Fitting a minibinder to an acyl carrier protein

How can a binder cover exposed hydrophobic side chains when acidic groups lie right beside them? That is the problem at this site on an acyl carrier protein from Actinomycetes: burying nonpolar surface is generally favorable, but burying a charge without a partner is costly.

The target sequence is: MSDDVKSEVVRMLIDVVGEDFLLDVEIGPGTTFGDDLGLESIEFVALVDRLRARYGDRVDFPAFIAGLDLDQLMNLTVGDVVDHIAAQEQAHA

The starting binder, of 86 residues, is: RRPRKELRRERREARGITLEDKIELVRRELSHSPRGRRLYRQVRRLSEEDFEDLADQIIELVDAGASNESIELLALIFYRRVRRRQ

Predicted complex (target, then binder):
Amino acid sequence: MSDDVKSEVVRMLIDVVGEDFLLDVEIGPGTTFGDDLGLESIEFVALVDRLRARYGDRVDFPAFIAGLDLDQLMNLTVGDVVDHIAAQEQAHA
Amino acid sequence: RRPRKELRRERREARGITLEDKIELVRRELSHSPRGRRLYRQVRRLSEEDFEDLADQIIELVDAGASNESIELLALIFYRRVRRRQ
Repeated sequence: MSDDVKSEVVRMLIDVVGEDFLLDVEIGPGTTFGDDLGLESIEFVALVDRLRARYGDRVDFPAFIAGLDLDQLMNLTVGDVVDHIAAQEQAHA
Repeated sequence: RRPRKELRRERREARGITLEDKIELVRRELSHSPRGRRLYRQVRRLSEEDFEDLADQIIELVDAGASNESIELLALIFYRRVRRRQ
């Protein structure tokens, strides 16, 4: 998992939910957005919008999310997102 | 920070937004693509409480100037999350 990408994703999470929300949460590659972070649907969309703004057209996050089945969406982790970004950036490097 | 759902509901009640207003708004916002129209039919089958929660979140995105794509994604994610619990 890319530490630079993880750091930016964590910063985007802070922007979306606020620092107080994350004070007692450790974020690792297995941390789920749903059960572990408790993101509401609108907060997840706000995160996706920030990811699109930061990583541009290289990563089609709406397509990535829309392609997930129910179990994949409910169990999506910070690591899954970070790894997806890192894989797409390598393809464009 | 946990009562975000209640705060959104209170704000819309103060604005006088009725259920009928929410139904028309959600229909309009999900009318821009075939996928959006399918999503509208799906979310209309949700409970009134769940539908109003979705509508309140869509209103927040609309107020923020969000794209149709973001609004459709919100409806998709919301619907899938509710389906898991039901």

All structures and outcomes here are computed rather than measured, with each effect on binding inferred from how the interface of a predicted complex scores. Each candidate alters the working design, the best binder so far, and its substitutions are carried forward only if it ranks higher.

Problem: What does Q57M do in the binder's fourth helix?

Solution: It is predicted to weaken binding. Binder Gln57 rests against target Ile42 and hydrogen-bonds to its backbone. Methionine keeps the packing but loses the bond, which suggests that the polar amide matters.

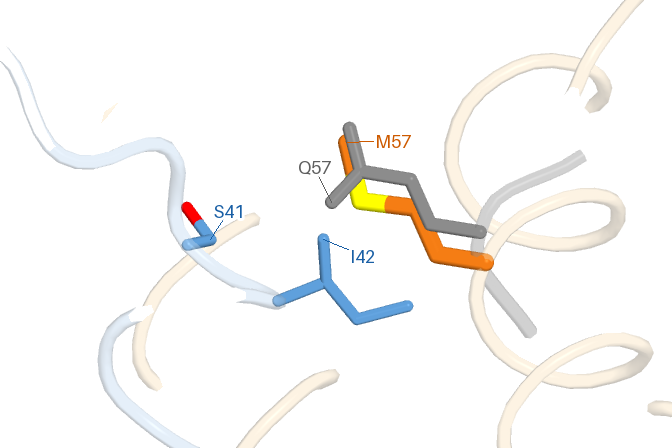
Q57M is shown near target Ser41 and Ile42, with the old side chain gray, the new one orange and target residues blue. Here and below, any dashes link polar atoms that lie close in one sampled model; the description keeps to bonds found in a majority of the models.

Problem: How does S47E, in a binder loop, fare?

Solution: The ranking is essentially unchanged, so serine stays. Neither side chain makes lasting contact with the target, leaving the added charge little to act on.

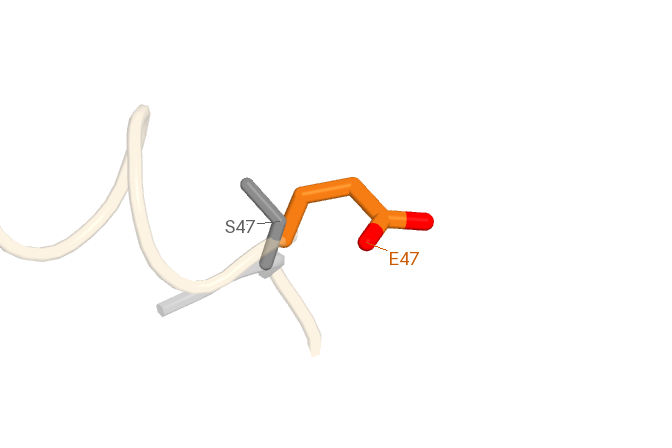
S47E is shown with no target residue near enough to draw.

Problem: What happens with R4K/Q57I, in the binder's opening loop and fourth helix?

Solution: Predicted binding is far weaker. Binder Arg4 forms salt bridges with target Glu40 and Glu43, while Gln57 supplies a hydrogen bond that an isoleucine side chain cannot. The candidate cannot be placed reliably on the target, so its contacts are unknown, and neither substitution can be blamed alone.

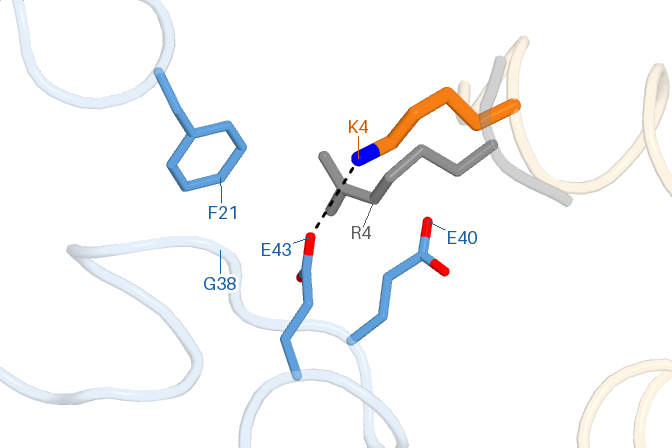
R4K is shown with target Phe21, Gly38, Glu40 and Glu43.

Problem: What comes of D63E/R84Y, in the binder's fourth and fifth helices?

Solution: The pair ranks higher and enters the working design. Binder position 63 has no stable target contact either way. Arg84 lies against target Leu70 and Met74, whereas Tyr84 meets only Met74 here, and binder Arg2 gains a salt bridge to target Glu43. An aromatic ring may suit the methionine, but the two substitutions are not tested separately.

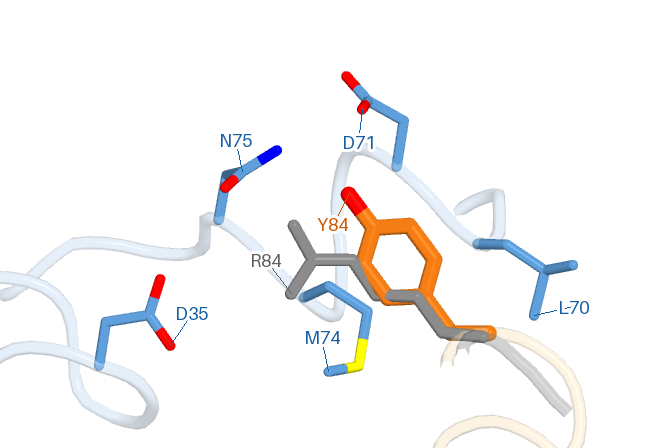
R84Y is shown with target Asp35, Leu70, Asp71, Met74 and Asn75.

Problem: How does the binder's fifth helix respond to R80F/R81N?

Solution: This candidate scores below the working design. The new residues retain packing against target Leu70, Leu73 and Met74. However, Arg80's hydrogen bonds to the target backbone at Ala66 and Leu68 disappear, as do Arg81's to target Ser41 and the Leu39 backbone, along with binder Arg2's salt bridge. These combined polar losses may explain the drop.

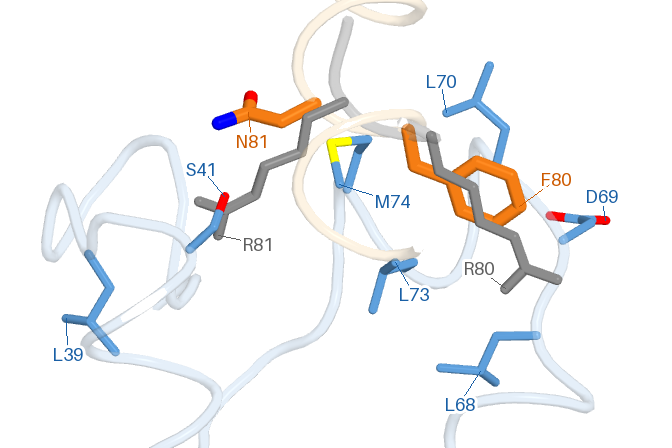
R80F/R81N is shown with target residues including Leu39, Ser41, Leu68, Leu70 and Met74.

Problem: What is the effect of L73V in the same helix?

Solution: Predicted binding is weaker. Binder Leu73 reaches target Val48 and Ile65, while the shorter valine touches Pro62 instead, probably leaving that hydrophobic patch less well covered. Elsewhere, binder Arg4 meets target Phe21, and binder Arg2 loses its salt bridge.

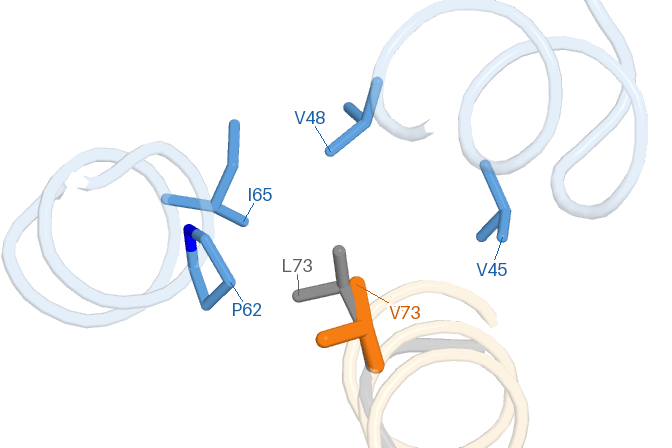
L73V is shown with target Val45, Val48, Pro62 and Ile65.

Problem: Where does L74A/R81H, also in the fifth helix, rank?

Solution: It ranks far lower, and no trustworthy complex emerges. In the working design, Leu74 covers target Ser41, Ile42 and Val45, and Arg81 hydrogen-bonds to target Leu39 and Ser41. Alanine plausibly removes important packing, though its effect cannot be separated from histidine's.

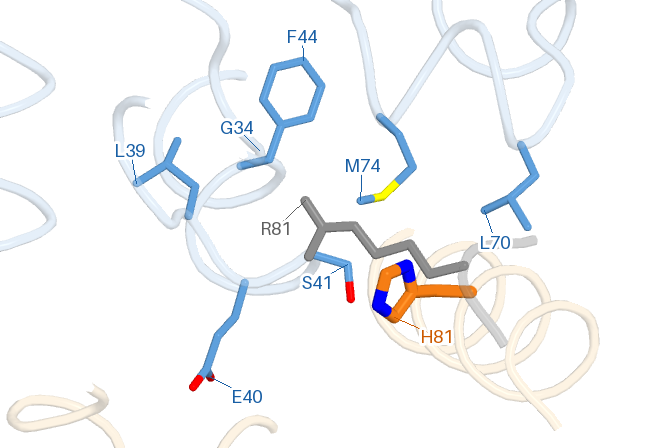
R81H is shown with target residues including Leu39, Ser41, Phe44 and Met74.

Problem: What does Q57R do in the binder's fourth helix?

Solution: It is predicted to weaken binding greatly. Arginine stays against target Ile42 and gains a salt bridge to target Glu40, but the backbone hydrogen bond goes, as does binder Arg2's salt bridge. Together with Q57M, this suggests that neither packing nor charge replaces glutamine's bond.

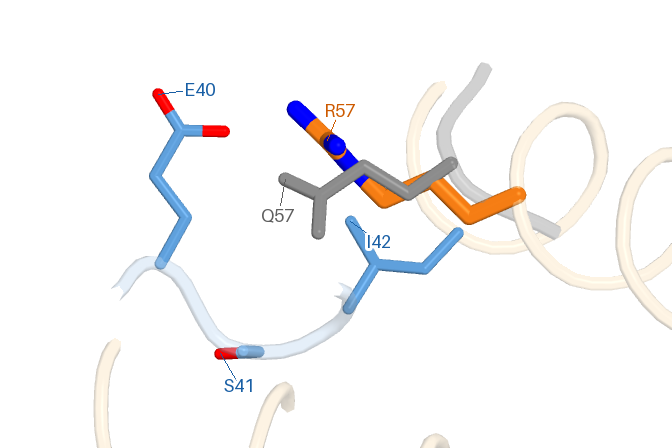
Q57R is shown with target Glu40, Ser41 and Ile42.

Problem: How does R1L/Y84Q, at opposite ends of the binder, compare?

Solution: It scores below the working design. Arg1 only grazes target Phe21, and leucine finds no lasting contact. Gln84 still meets target Met74, perhaps less favorably than a ring, though the pairing leaves the cause open. Binder Leu73 regains target Val45, while binder Arg2 loses its salt bridge.

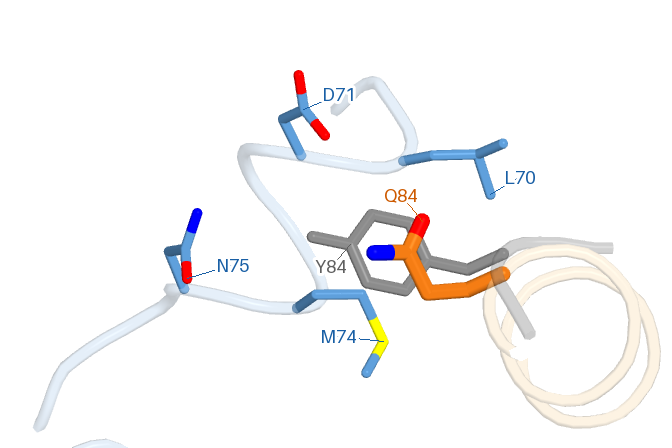
Y84Q is shown with target Leu70, Asp71, Met74 and Asn75.

Problem: What follows from L7F/S70E, in the binder's first and fifth helices?

Solution: Predicted binding is much weaker. Binder position 7 has no persistent contact in either form. Ser70 hydrogen-bonds to target Asp49, whereas glutamate presses a negative charge against that acid, making repulsion the likely, though unisolated, cause. Binder Arg81 also loses its bond to target Ser41, while binder Lys5 gains a backbone hydrogen bond to target Glu40.

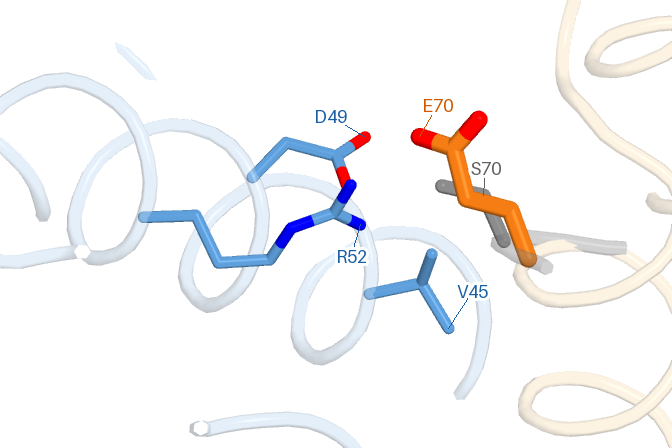
S70E is shown with target Val45, Asp49 and Arg52.

Problem: What does R2L do in the binder's opening loop?

Solution: It is predicted to strengthen binding and is kept. Arg2 hydrogen-bonds to the backbone of target Gly38 and pairs with Glu43. Leucine instead nestles against target Ile42 and Glu43, and binder Arg4 gains contact with target Phe21. Nonpolar packing appears to be worth more here than the salt bridge.

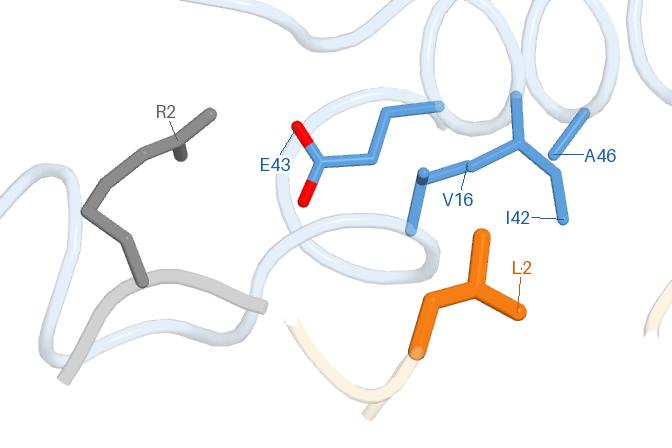
R2L is shown with target Val16, Ile42, Glu43 and Ala46, the old binder overlaid on the new pose.

Problem: How does R1Q/R8L, in the opening loop and first helix, fare?

Solution: The candidate ranks far lower. Binder position 1 moves from skimming target residues 15 to 18 to resting on Phe21. Leu8 only brushes the target, losing Arg8's salt bridge to Glu40. Binder Arg12 takes over that pairing, but binder Asp53 approaches the same acid, Leu2 loses its packing and Arg4 loses some. The pair seems to unsettle this whole end of the binder.

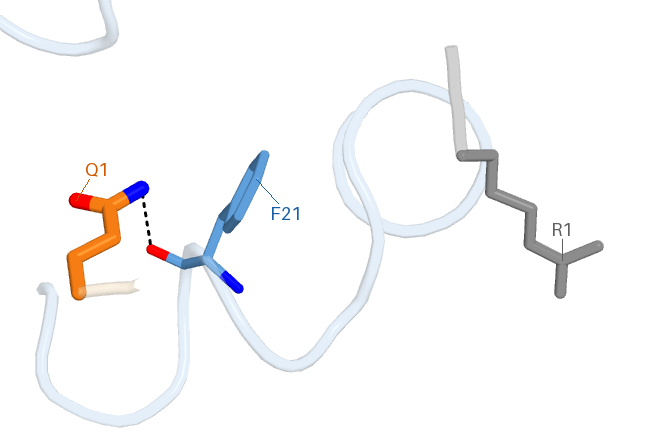
R1Q is shown with target Phe21, the old binder overlaid on the new pose.

Problem: What is the effect of L76F in the binder's fifth helix?

Solution: Predicted binding is stronger, and Phe76 joins the working design. Both side chains lie against target Ala66, and binder Arg80 loses its hydrogen bond to the backbone of target Leu68. The broader ring may cover the alanine better, but the contacts alone do not explain the gain.

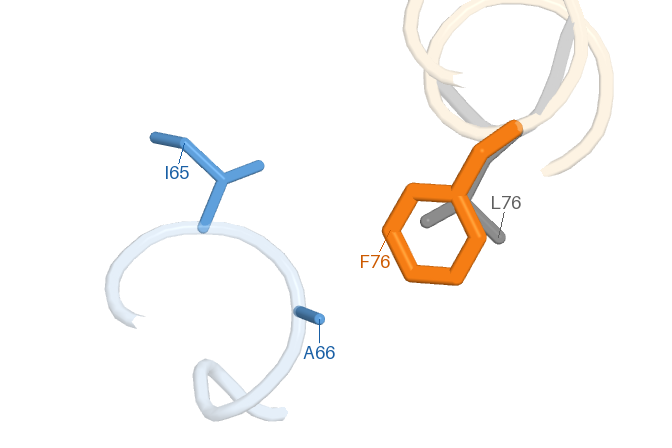
L76F is shown with target Ile65 and Ala66.

Problem: What happens when R81E reverses a charge in that helix?

Solution: The ranking holds about level, and arginine stays. Glutamate trades a hydrogen bond to the backbone of target Leu39 for one to Ser41, and still touches target Met74. Positive charge therefore seems unnecessary at this position.

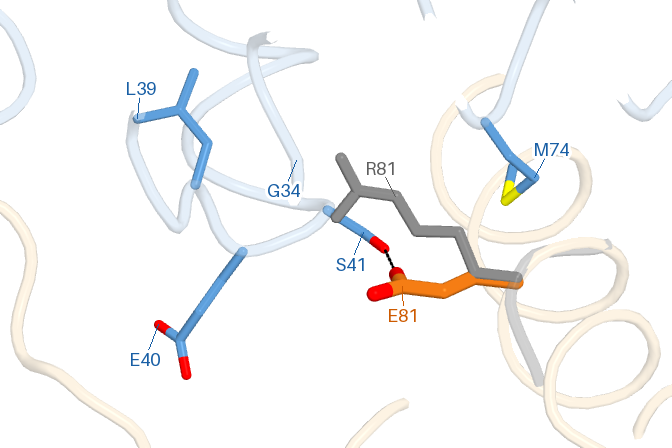
R81E is shown with target Gly34, Leu39, Glu40, Ser41 and Met74.

Problem: What does R1P do at the binder's tip?

Solution: Predicted binding is about the same, so proline is not adopted. It keeps Arg1's contact with target Val17 and adds Gly18, while the backbones of binder Leu2 and Lys5 hydrogen-bond to target Val16 and Glu40, respectively. These extra contacts bring no evident advantage.

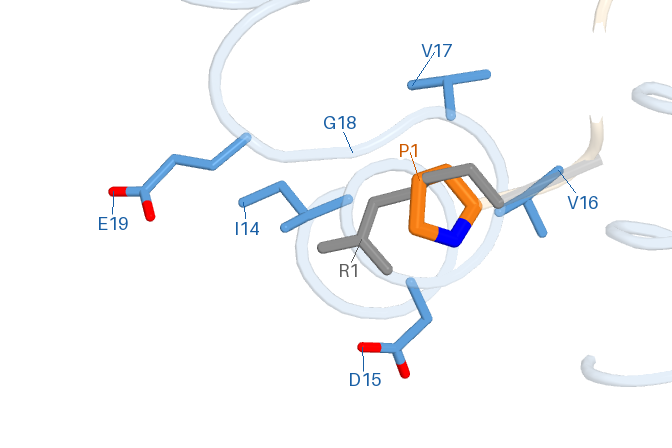
R1P is shown with the target stretch from Ile14 to Glu19.

Problem: Where does P3L, in the same loop, rank?

Solution: It ranks lower. Binder Pro3 scarcely reaches target Glu40, and leucine has no stable partner. Yet binder Leu2 loses target Ile42 and Glu43, and binder Arg1 shifts from target Val17 to Phe21. Proline's rigidity may hold its neighbors in place.

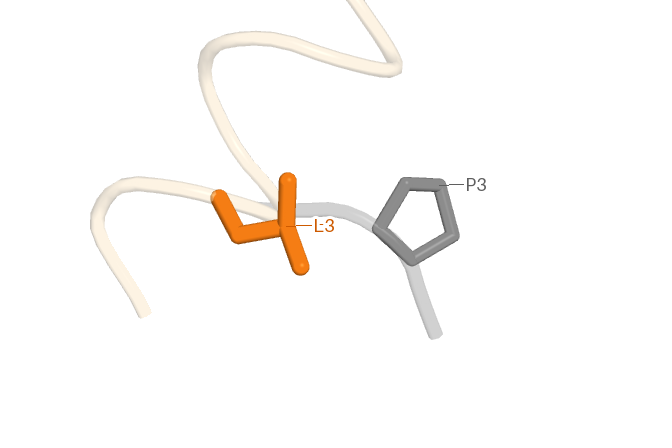
P3L is shown with the old binder overlaid on the new pose and no target residue near enough to draw.

Problem: What comes of P34E in the binder's third helix?

Solution: It scores about level with the working design and is set aside. Neither residue steadily engages the target. Binder Phe76 loses contact with target Ala66 at no apparent cost, so that contact may not be the whole reason for the ring's benefit.

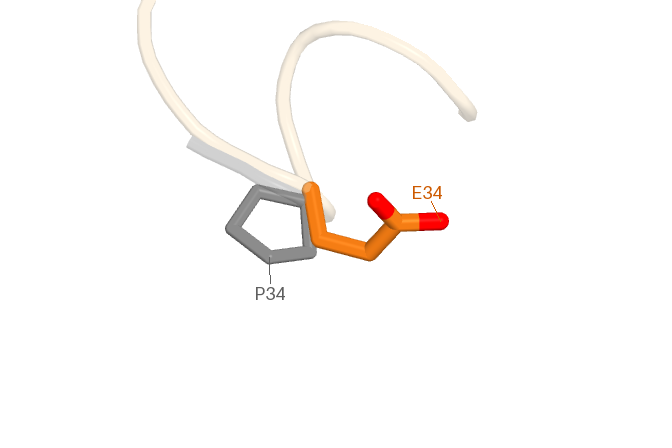
P34E is shown with no target residue near enough to draw.

The best design overall carries R2L/D63E/L76F/R84Y, ranks far above the start and has a confidently predicted interface. Its sequence is: RLPRKELRRERREARGITLEDKIELVRRELSHSPRGRRLYRQVRRLSEEDFEDLADQIIELVEAGASNESIELLAFIFYRRVRYRQ

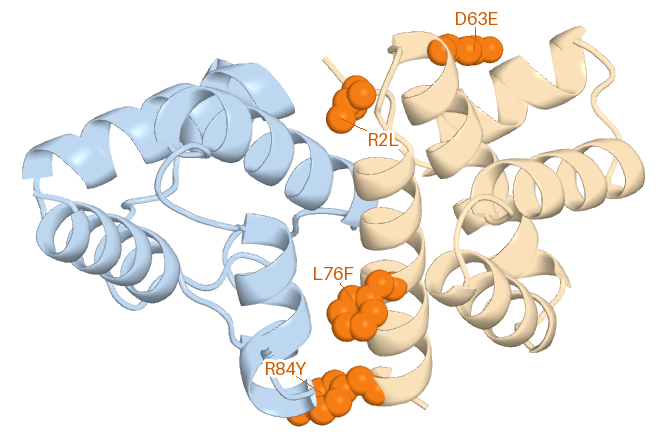
The final complex is shown with the target pale blue, the binder pale orange and side chains that differ from the start as orange spheres.

The predictions favor a binder whose fifth helix presents substantial hydrophobic side chains: Leu73 against target Val45, Val48 and Ile65, Leu74 against target Ile42 and Val45, and Phe76 beside target Ala66. Binder Ile77 meets target Phe44 and Ile65 but is never varied, and Tyr84, adopted as part of a pair, covers target Leu70 and Met74.

Around that face, they favor well-placed polar groups: binder Gln57 for the backbone of target Ile42, small neutral Ser70 for target Asp49, and Arg4 and Arg8 for the target's acidic patch at Glu40 and Glu43, although the serine and arginines are tested only in paired substitutions. Binder position 81 accepts arginine or glutamate, and the opening loop does best with Leu2 followed by Pro3. The predictions discourage shrinking the central leucines, placing an acid beside target Asp49, and giving up Gln57's hydrogen bond, even for a salt bridge.